# Mutating a minibinder against a DUF11 domain-containing protein

The surface covered by the binder was a patch of β-strands and neighbouring loops on a DUF11 domain-containing protein from Alphaproteobacteria. It combined exposed backbone, aromatic and aliphatic side chains, and a positively charged loop. All structures and binding effects described here were predicted by computation rather than measured.

Target sequence: MRTSLALLALVAPAAALAQTPGAVQLVSSIKVEHVRKGPDGKPQRVVEEAKKVVPGDGLIFSFAYRNAGAKPATGFVITDPLPANVAFAGGETPGALYSVDRGKSWGPLASLRVPTANGGSRAATSADVNGIRWAFPAIPPGGSGQVSFRGLVK

Starting minibinder, 65 residues: MRERPTLEELFERFVRPLPGHLVYVEVDGEPYVAFLVPGSPARFYPLAEYPPEEIERLGEEWRER

Modelled complex:
Amino acid sequence: MRTSLALLALVAPAAALAQTPGAVQLVSSIKVEHVRKGPDGKPQRVVEEAKKVVPGDGLIFSFAYRNAGAKPATGFVITDPLPANVAFAGGETPGALYSVDRGKSWGPLASLRVPTANGGSRAATSADVNGIRWAFPAIPPGGSGQVSFRGLVK
Amino acid sequence: MRERPTLEELFERFVRPLPGHLVYVEVDGEPYVAFLVPGSPARFYPLAEYPPEEIERLGEEWRER
């Protein structure tokens, strides 16, 4: 009657190892932005929780962080690979670094280059962005903030 | 000695249409994958402990919730 222990070992190990790194907490929000008629008949921007998205929808990706610990949180980095069906649409919190090569290299957008078919390269534009990153050298105890950017559903 | 999944592997294996989302997080040089459900605390998995195929499996299990 003790064979149940083997089943628990198979189900539990990976889930039991999920952890919160240090005392830093992270909560995301993904909202849809679109234009609807307001009560007065004129256009209004509406921002609401994303439940289902279709091509052409504008998205707002937000990440709220907080250091719930008693010590500074150092070397905190958030790297967001854009979903394959989402184009980068700007509006990002200042201080972002970008990737145009799916995370192989990172830097200010103006410093990035995209390979061309002929073995050369061209300057990257915002249309080439497929990853965005923020780095926080130190977050004081109890410190919090939010970073965000916009996307467009392809 | 396990190799960390590259961000390209994360883009190819774990990124799904919304609402499921995945971010890469570092704290004091230690890298994690975080699976995000909007409005919920992130679940962090250290990359040193999980090869890419295990991260993929966890991502699929998480999304089925």

The binder's first strand paired with the target backbone, Tyr24 with target Thr79 and Glu26 with target Val77. Its first helix lay against the loop holding target Arg102 and Lys104, while binder Leu18 and His21 reached a hydrophobic patch around target Ile30, Phe61 and Phe63.

Each step was made from the best design so far and compared with it. Residues below belong to the binder unless assigned to the target.

## Step 1: p.Leu7Lys

Predicted binding to the target under p.Leu7Lys was impaired. Leu7, in the first helix, had rested against target Thr79, Gly103 and Trp106, whereas the variant could not be placed reliably. A positive charge probably suited this partly nonpolar site beside a basic loop poorly. The starting design was retained.

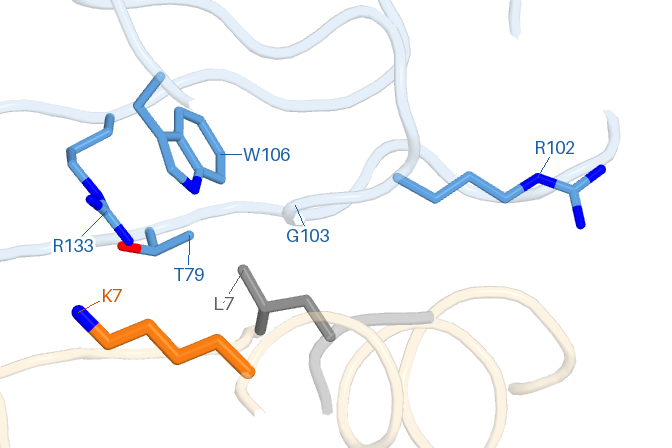
The p.Leu7Lys variant is laid onto the earlier pose, with the old side chain gray, the new one orange, and target Thr79, Arg102, Gly103, Trp106 and Arg133 blue. The close-ups each come from a single predicted structure, whose polar contacts are dashed; the text counts only contacts that most of the models share.

## Step 2: p.Glu26Leu

Binding was computed for the p.Glu26Leu variant, and the result was a loss relative to the starting design. Glu26 had contacted target Val77 and bonded to its backbone. Leucine can make the same backbone bond, yet no dependable binding arrangement emerged, leaving the cause unclear. Glutamate stayed.

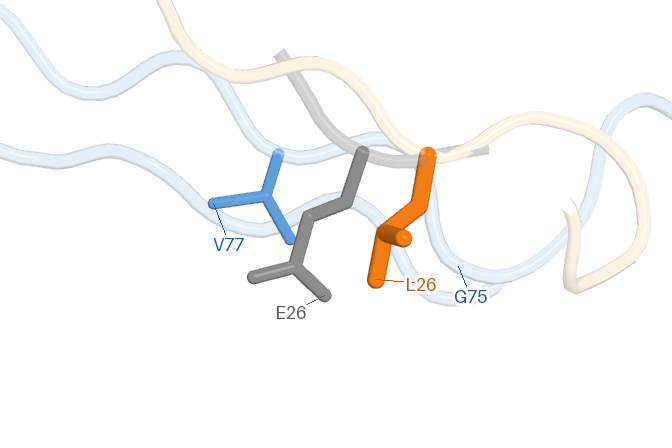
The p.Glu26Leu mutation is shown beside target Gly75 and Val77.

## Step 3: p.Phe11Trp and p.Leu36Pro

When p.Phe11Trp and p.Leu36Pro were introduced, the modelled complex was tighter. In the helix, Trp11 kept target Pro81 and Arg102 as partners and exchanged target Gly131 for Gly103 and Asn130. Loop residue Pro36 only grazed target Ser28 and lacked leucine's contact with target Phe63.

Elsewhere, Arg16 gained a backbone hydrogen bond with target Ala84, and Pro17 settled against target Ala84 and Asn85, although the salt bridge from Glu8 to target Lys104 disappeared. The larger indole may have filled its site better, but neither mutation was isolated. Both were carried forward.

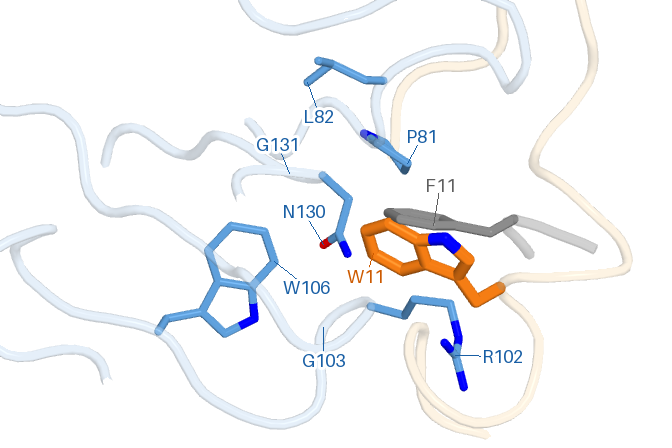
The p.Phe11Trp mutation is shown among target Pro81, Arg102, Gly103, Trp106 and Asn130.

## Step 4: p.Trp11Gln and p.Arg16Leu

For p.Trp11Gln with p.Arg16Leu, the model expected binding to fall sharply. Trp11 had spanned target Pro81, Arg102, Gly103 and Asn130, and Arg16 had bonded to target Ala84; the variant had no trustworthy placement. Since Arg16 bonded through its backbone, losing the indole seemed the likelier cause. The pair was discarded.

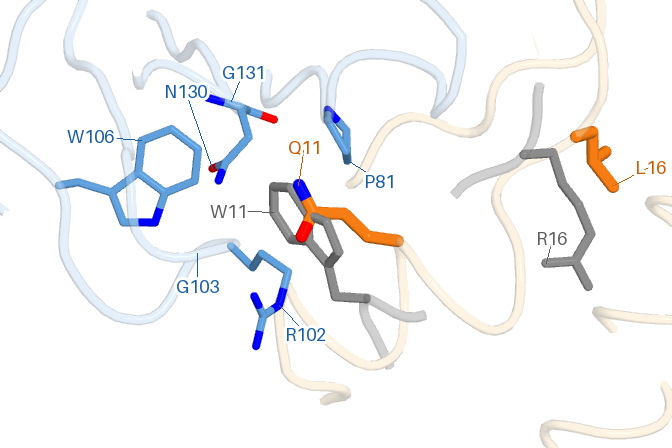
The p.Trp11Gln and p.Arg16Leu variant is laid onto the earlier pose near target Pro81, Arg102, Trp106 and Asn130.

## Step 5: p.Leu7Arg and p.Glu26Asp

Predicted binding after p.Leu7Arg and p.Glu26Asp: reduced. The binder shifted, with Arg7 leaving target Thr79 and Pro81 and Asp26 losing the backbone pairing with target Val77. Both ended up brushing the loop at target Gly75. The new charge and the shorter acid may each have loosened the fit, and neither was kept.

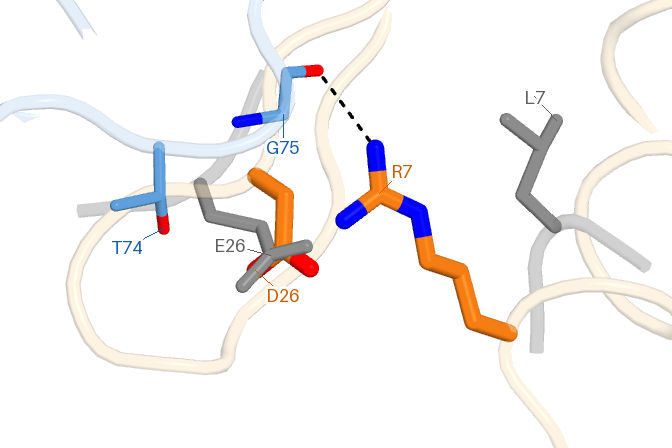
The p.Glu26Asp and p.Leu7Arg mutations are shown with target Thr74 and Gly75, the old binder laid onto the new pose.

## Step 6: p.Leu7Ala and p.Leu18Val

Under p.Leu7Ala and p.Leu18Val, computed binding was impaired. Leu7 had met target Thr79 and Pro81, while Leu18 had nestled among target Val53, Pro83 and Val86. Neither replacement held a lasting contact, and the binder sat differently, suggesting that the smaller side chains lacked the necessary reach. Both leucines stayed.

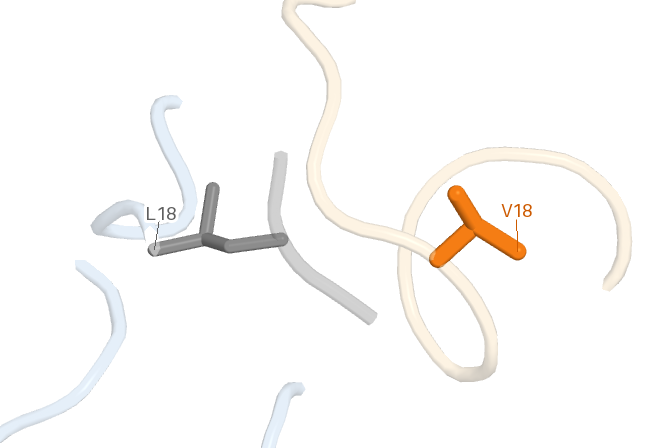
The p.Leu18Val mutation is shown with the old binder laid onto the new pose and no target residue close enough to draw.

## Step 7: p.Leu22Lys and p.Arg43Asn

Binding was examined for p.Leu22Lys with p.Arg43Asn, and the prediction was a loss relative to the best design so far. Lys22 skimmed target Asp80 and Pro81 as leucine had, and Asn43, in another loop, gained faint contact with target Ala18 and Gln19. The binder shifted and lost the bond from Arg16 to target Ala84, for reasons these local contacts did not reveal. The pair was dropped.

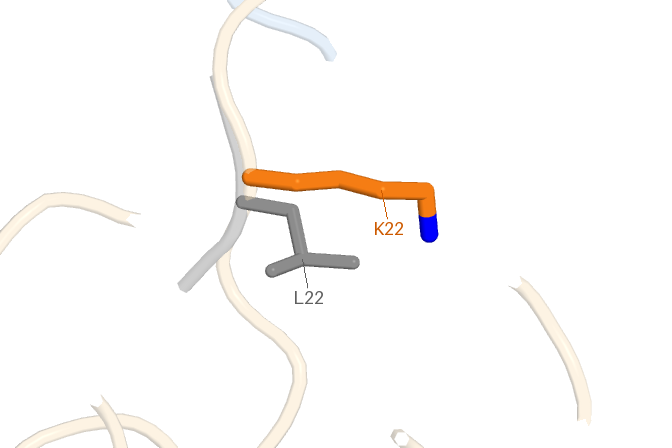
The p.Leu22Lys mutation is shown with no target residue near enough to draw.

## Step 8: p.Trp11Ala and p.Glu26Lys

With p.Trp11Ala and p.Glu26Lys introduced, the predicted complex was weaker. Ala11 held none of tryptophan's contacts, and Lys26 bonded to the backbone of target Thr74 instead of Val77, in a different binding arrangement. Removing the ring, reversing the charge or both could have displaced the binder. Neither mutation was kept.

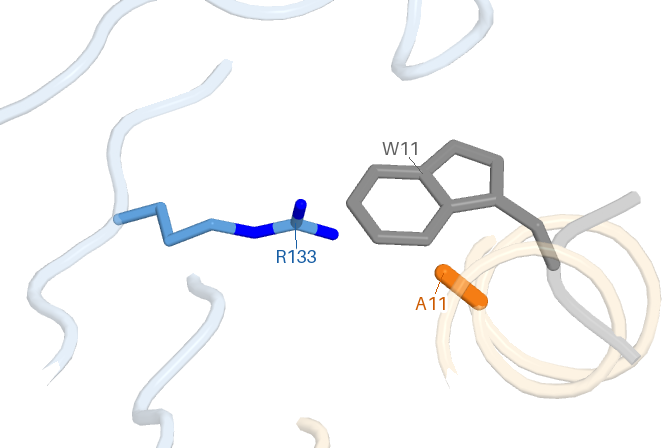
The p.Trp11Ala mutation is shown near target Arg133, with the old binder laid onto the new pose.

## Step 9: p.Leu22Phe

For p.Leu22Phe, the model expected binding to rise. Leucine had only brushed target Asp80 and Pro81, whereas Phe22 lay against that proline. Aromatic faces associate favorably with proline rings, which plausibly explained the gain. Trp11 also reached target Trp106, while Leu7 left target Thr79. The mutation was carried forward.

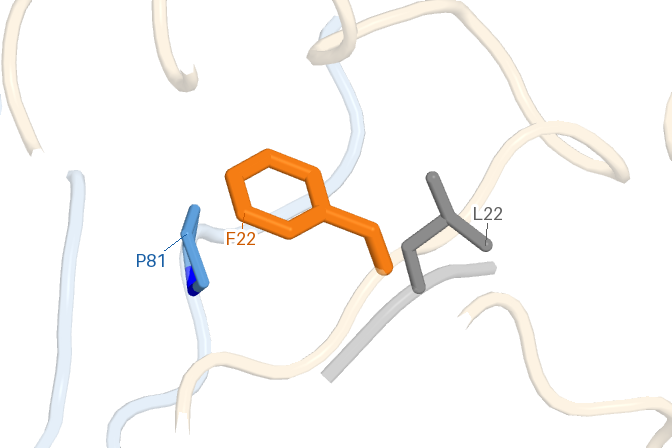
The p.Leu22Phe mutation is shown beside target Pro81.

## Step 10: p.Leu18Lys and p.His21Tyr

Computed binding after p.Leu18Lys and p.His21Tyr: reduced. Lys18 gave up leucine's hydrophobic seat and its backbone bond to target Asn85, merely grazing target Pro83. His21 had hydrogen-bonded to target Asp80 beside target Phe61 and Phe63, but Tyr21 found no stable partner. Neighbouring contacts with target Ala84 also vanished, suggesting that the binder loop had lifted. Both mutations were dropped.

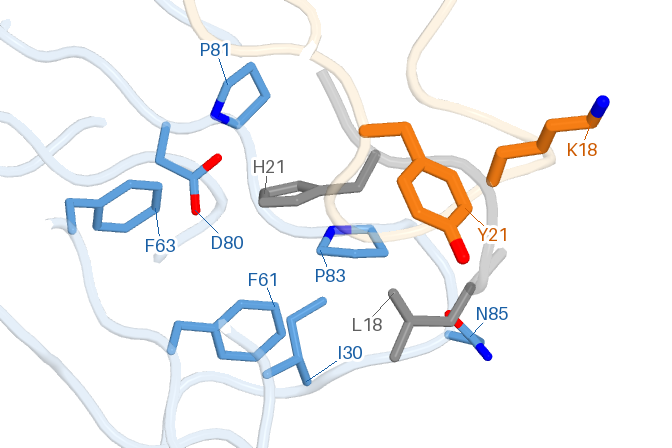
The p.His21Tyr and p.Leu18Lys mutations are shown with target Phe61, Phe63, Asp80, Pro83 and Asn85.

## Step 11: p.Val27Ala and p.Ser40Arg

Predicted binding under p.Val27Ala and p.Ser40Arg was improved. Ala27, in the first strand, kept valine's contact with target Pro21. Loop residue Arg40 skirted target Leu26, Val27 and Ser28, little more than serine had done, and Pro41 lost contact with target Val27. These changes did not explain the gain. Both mutations were carried forward.

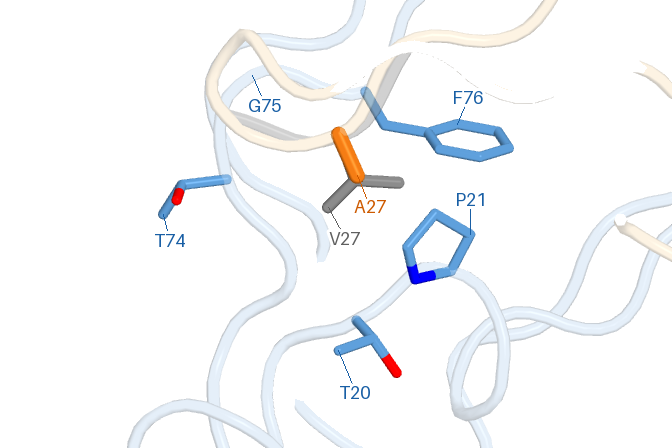
The p.Val27Ala mutation is shown with target Thr20, Pro21, Thr74, Gly75 and Phe76.

## Step 12: p.Val33Ile

Binding was computed for p.Val33Ile, and the result was a loss against the best design so far. Neither residue at this second-strand position made sustained contact with the target. The extra carbon may have disturbed the binder's own packing, but the interface offered no explanation. Valine stayed.

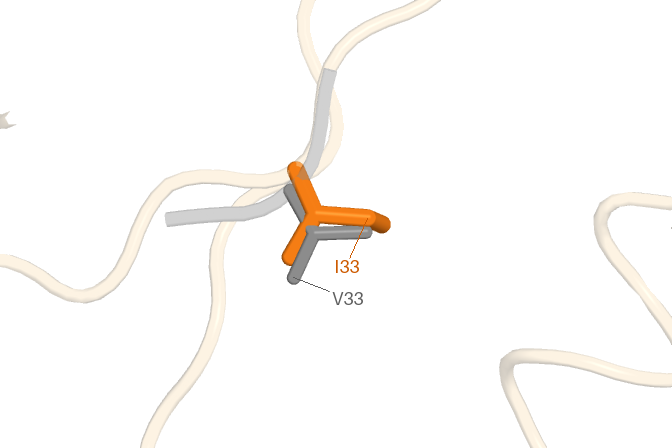
The p.Val33Ile mutation is shown with no target residue within drawing distance.

## Step 13: p.Pro17Ile and p.His21Trp

When p.Pro17Ile and p.His21Trp were introduced, the modelled complex was much weaker. Ile17 lost proline's contacts with target Ala84 and Asn85. Trp21 retained only target Ile30 and forfeited the bond to target Asp80, while the backbone bonds from Arg16 and Leu18 also broke. A more flexible loop carrying an oversized ring probably seated poorly. The pair was discarded.

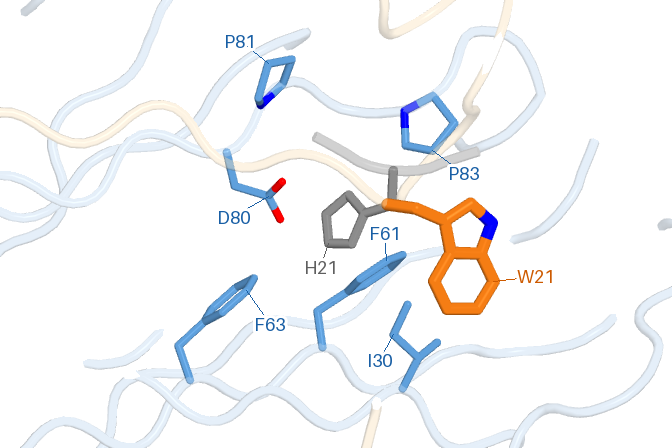
The p.His21Trp mutation is shown among target Ile30, Phe61, Phe63, Asp80 and Pro83.

## Step 14: p.His21Met and p.Glu26Phe

For p.His21Met with p.Glu26Phe, the model expected binding to fall steeply. Phe26 preserved the pairing with target Val77, and Met21 kept histidine's hydrophobic partners but lost target Asp80. Methionine's side chain cannot donate a hydrogen bond, so that acid may have been left unsatisfied, though Phe26 could also have contributed. Neither was kept.

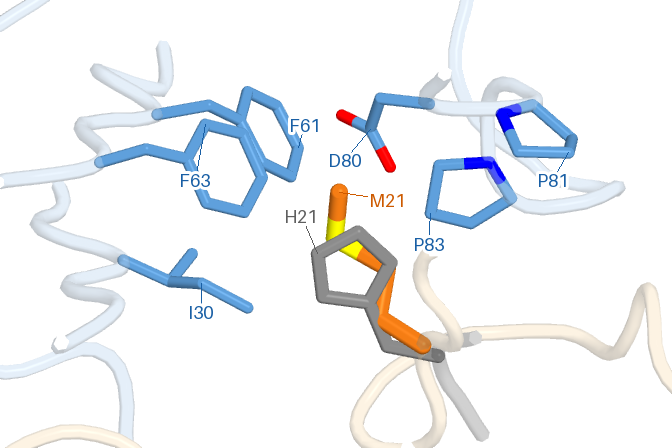
The p.His21Met mutation is shown with target Ile30, Phe61, Phe63, Asp80 and Pro83.

## Step 15: p.His21Tyr and p.Ala27Thr

Predicted binding after p.His21Tyr and p.Ala27Thr: reduced. Here Tyr21 reproduced histidine's contacts, including the hydrogen bond to target Asp80. Thr27 traded alanine's close fit against target Pro21 for glancing contacts with target Pro21, Thr74, Gly75 and Phe76. Either larger side chain might have fitted less well, and the pair was dropped.

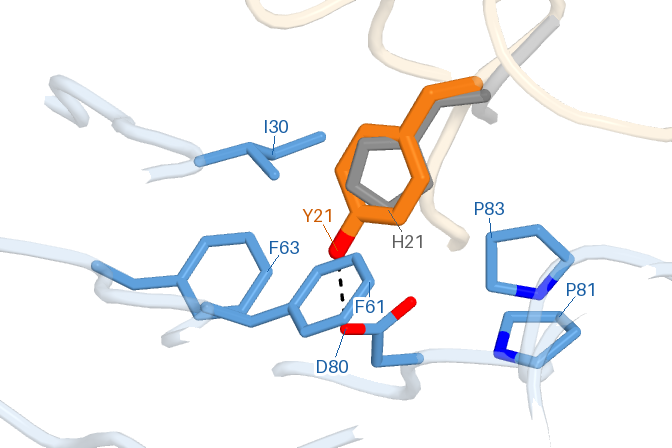
The p.His21Tyr mutation is shown beside target Ile30, Phe61, Phe63, Asp80 and Pro83.

## Step 16: p.Arg16Glu and p.Pro41Thr

Under p.Arg16Glu and p.Pro41Thr, computed binding was improved. Glu16 kept the backbone bond with target Ala84 despite the charge reversal. In another loop, Thr41 rested against target Gln25, where proline had only skimmed target Leu26 and Val27. Leu18 also reached target Phe61. The added packing may have helped, although the mutations' shares were unresolved. Both were carried forward.

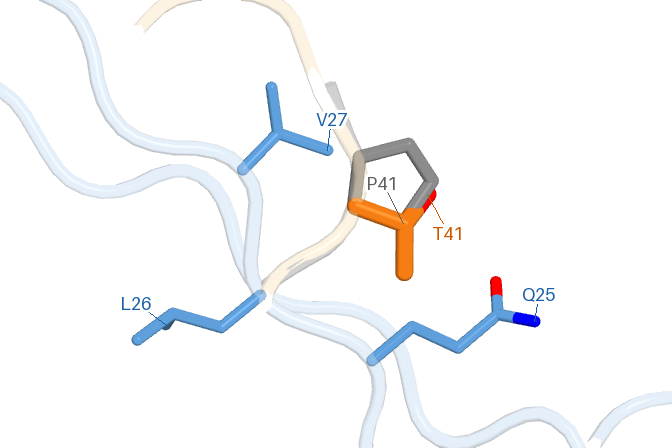
The p.Pro41Thr mutation is shown alongside target Gln25, Leu26 and Val27.

## Step 17: p.Leu7Gln and p.Tyr24Ser

Binding was examined for p.Leu7Gln with p.Tyr24Ser, and the prediction was a large loss. Gln7 lacked leucine's contact with target Trp106. Ser24 kept the backbone bond to target Thr79 but no longer covered that residue. Loop contacts with target Ala84 disappeared too, and gains such as a salt bridge from Glu12 to target Arg102 apparently could not offset the missing packing. Neither mutation was kept.

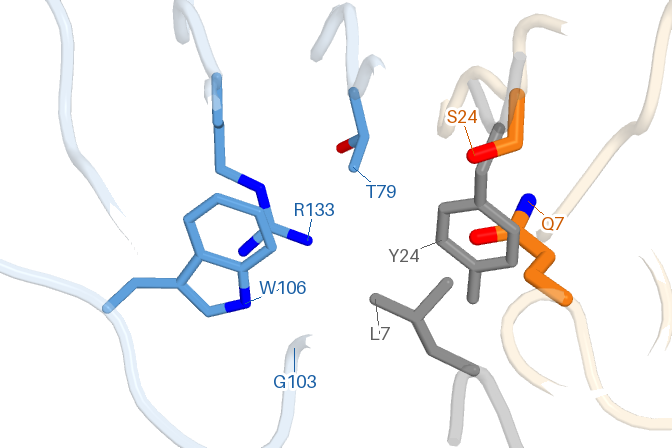
The p.Tyr24Ser and p.Leu7Gln mutations are shown with target Thr79, Gly103, Trp106 and Arg133.

## Step 18: p.His21Tyr and p.Arg63Trp

With p.His21Tyr and p.Arg63Trp introduced, the predicted complex was far weaker. Tyr21 lost hold of target Phe61, Phe63 and Asp80, and the binder shifted, losing contacts with target Ala84 and Trp106. Position 63, in the second helix, had no consistent target contact before or after, making Tyr21 the likelier cause. Both were discarded.

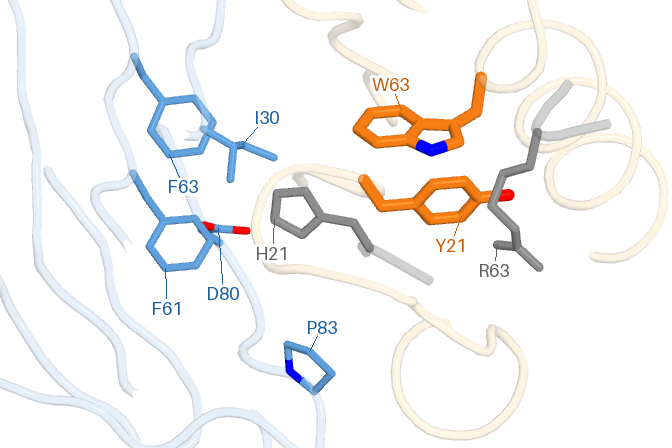
The p.His21Tyr and p.Arg63Trp mutations are shown with target Ile30, Phe61, Phe63, Asp80 and Pro83.

## Step 19: p.His21Tyr and p.Pro36Leu

For p.His21Tyr with p.Pro36Leu, the model expected binding to fall sharply. Leu36 met target Ser28 as proline had, but Tyr21 again disengaged, and Val15, Glu16 and Pro17 lost their contacts with target Ala84. The longer ring may have been hard for this loop to accommodate, although tyrosine was never tested alone. The pair was dropped.

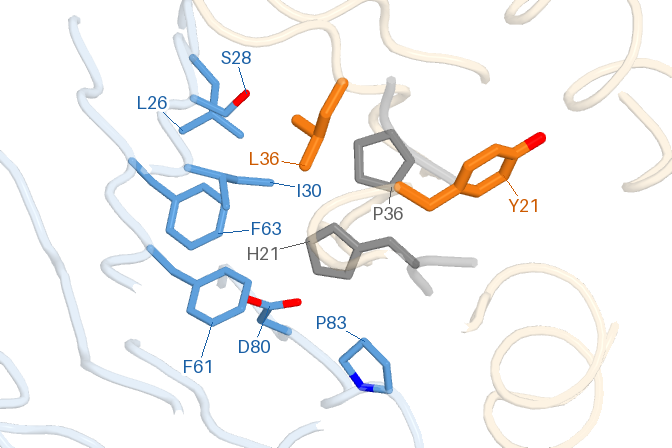
The p.His21Tyr and p.Pro36Leu mutations are shown with target Leu26, Ser28, Phe61, Phe63 and Asp80.

## The best design and what the target favored

The best design came from step 16 and carried p.Phe11Trp, p.Arg16Glu, p.Leu22Phe, p.Val27Ala, p.Leu36Pro, p.Ser40Arg and p.Pro41Thr. Its predicted binding was far better than that of the starting design, and its interface was modelled with confidence.

Final sequence: MRERPTLEELWERFVEPLPGHFVYVEADGEPYVAFPVPGRTARFYPLAEYPPEEIERLGEEWRER

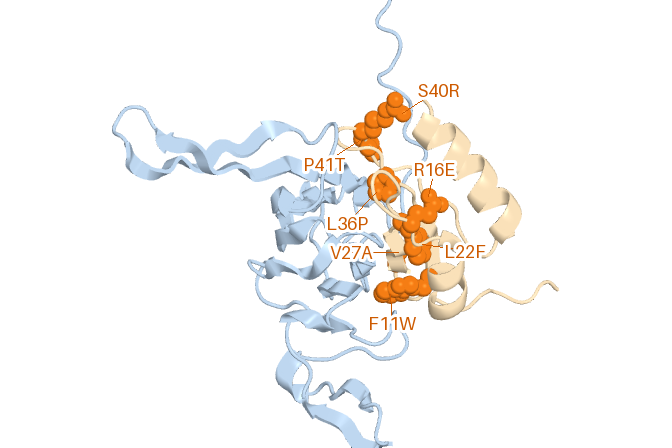
The whole final complex is shown with the target pale blue, the binder pale orange and side chains differing from the start as orange spheres.

The predictions favored a binder held by backbone hydrogen bonds: positions 24, 26 and 28 along the target stretch from Thr74 to Thr79, positions 16 and 18 at target Ala84 and Asn85, and positions 39 and 42 at target Ser28 and Leu26.

Around that framework, they favored aromatic rings at positions 11 and 22 against target Pro81, with Phe22 the only gain isolated by a single mutation. The preferred side chains also included leucines at 7 and 18 for hydrophobic reach, proline at 17, tyrosine at 24 and glutamate at 26. At 21 they favored histidine, a compact ring able to bond to target Asp80 while lying against target Phe61 and Phe63.

The predictions argued against charged, polar or shortened side chains at positions 7, 11 and 18, and against replacing His21 or Glu26, although most of that evidence came from paired mutations. Many weaker-predicted variants also lost contact with target Ala84, so the favored binder kept its loop from Val15 to Leu18 seated there.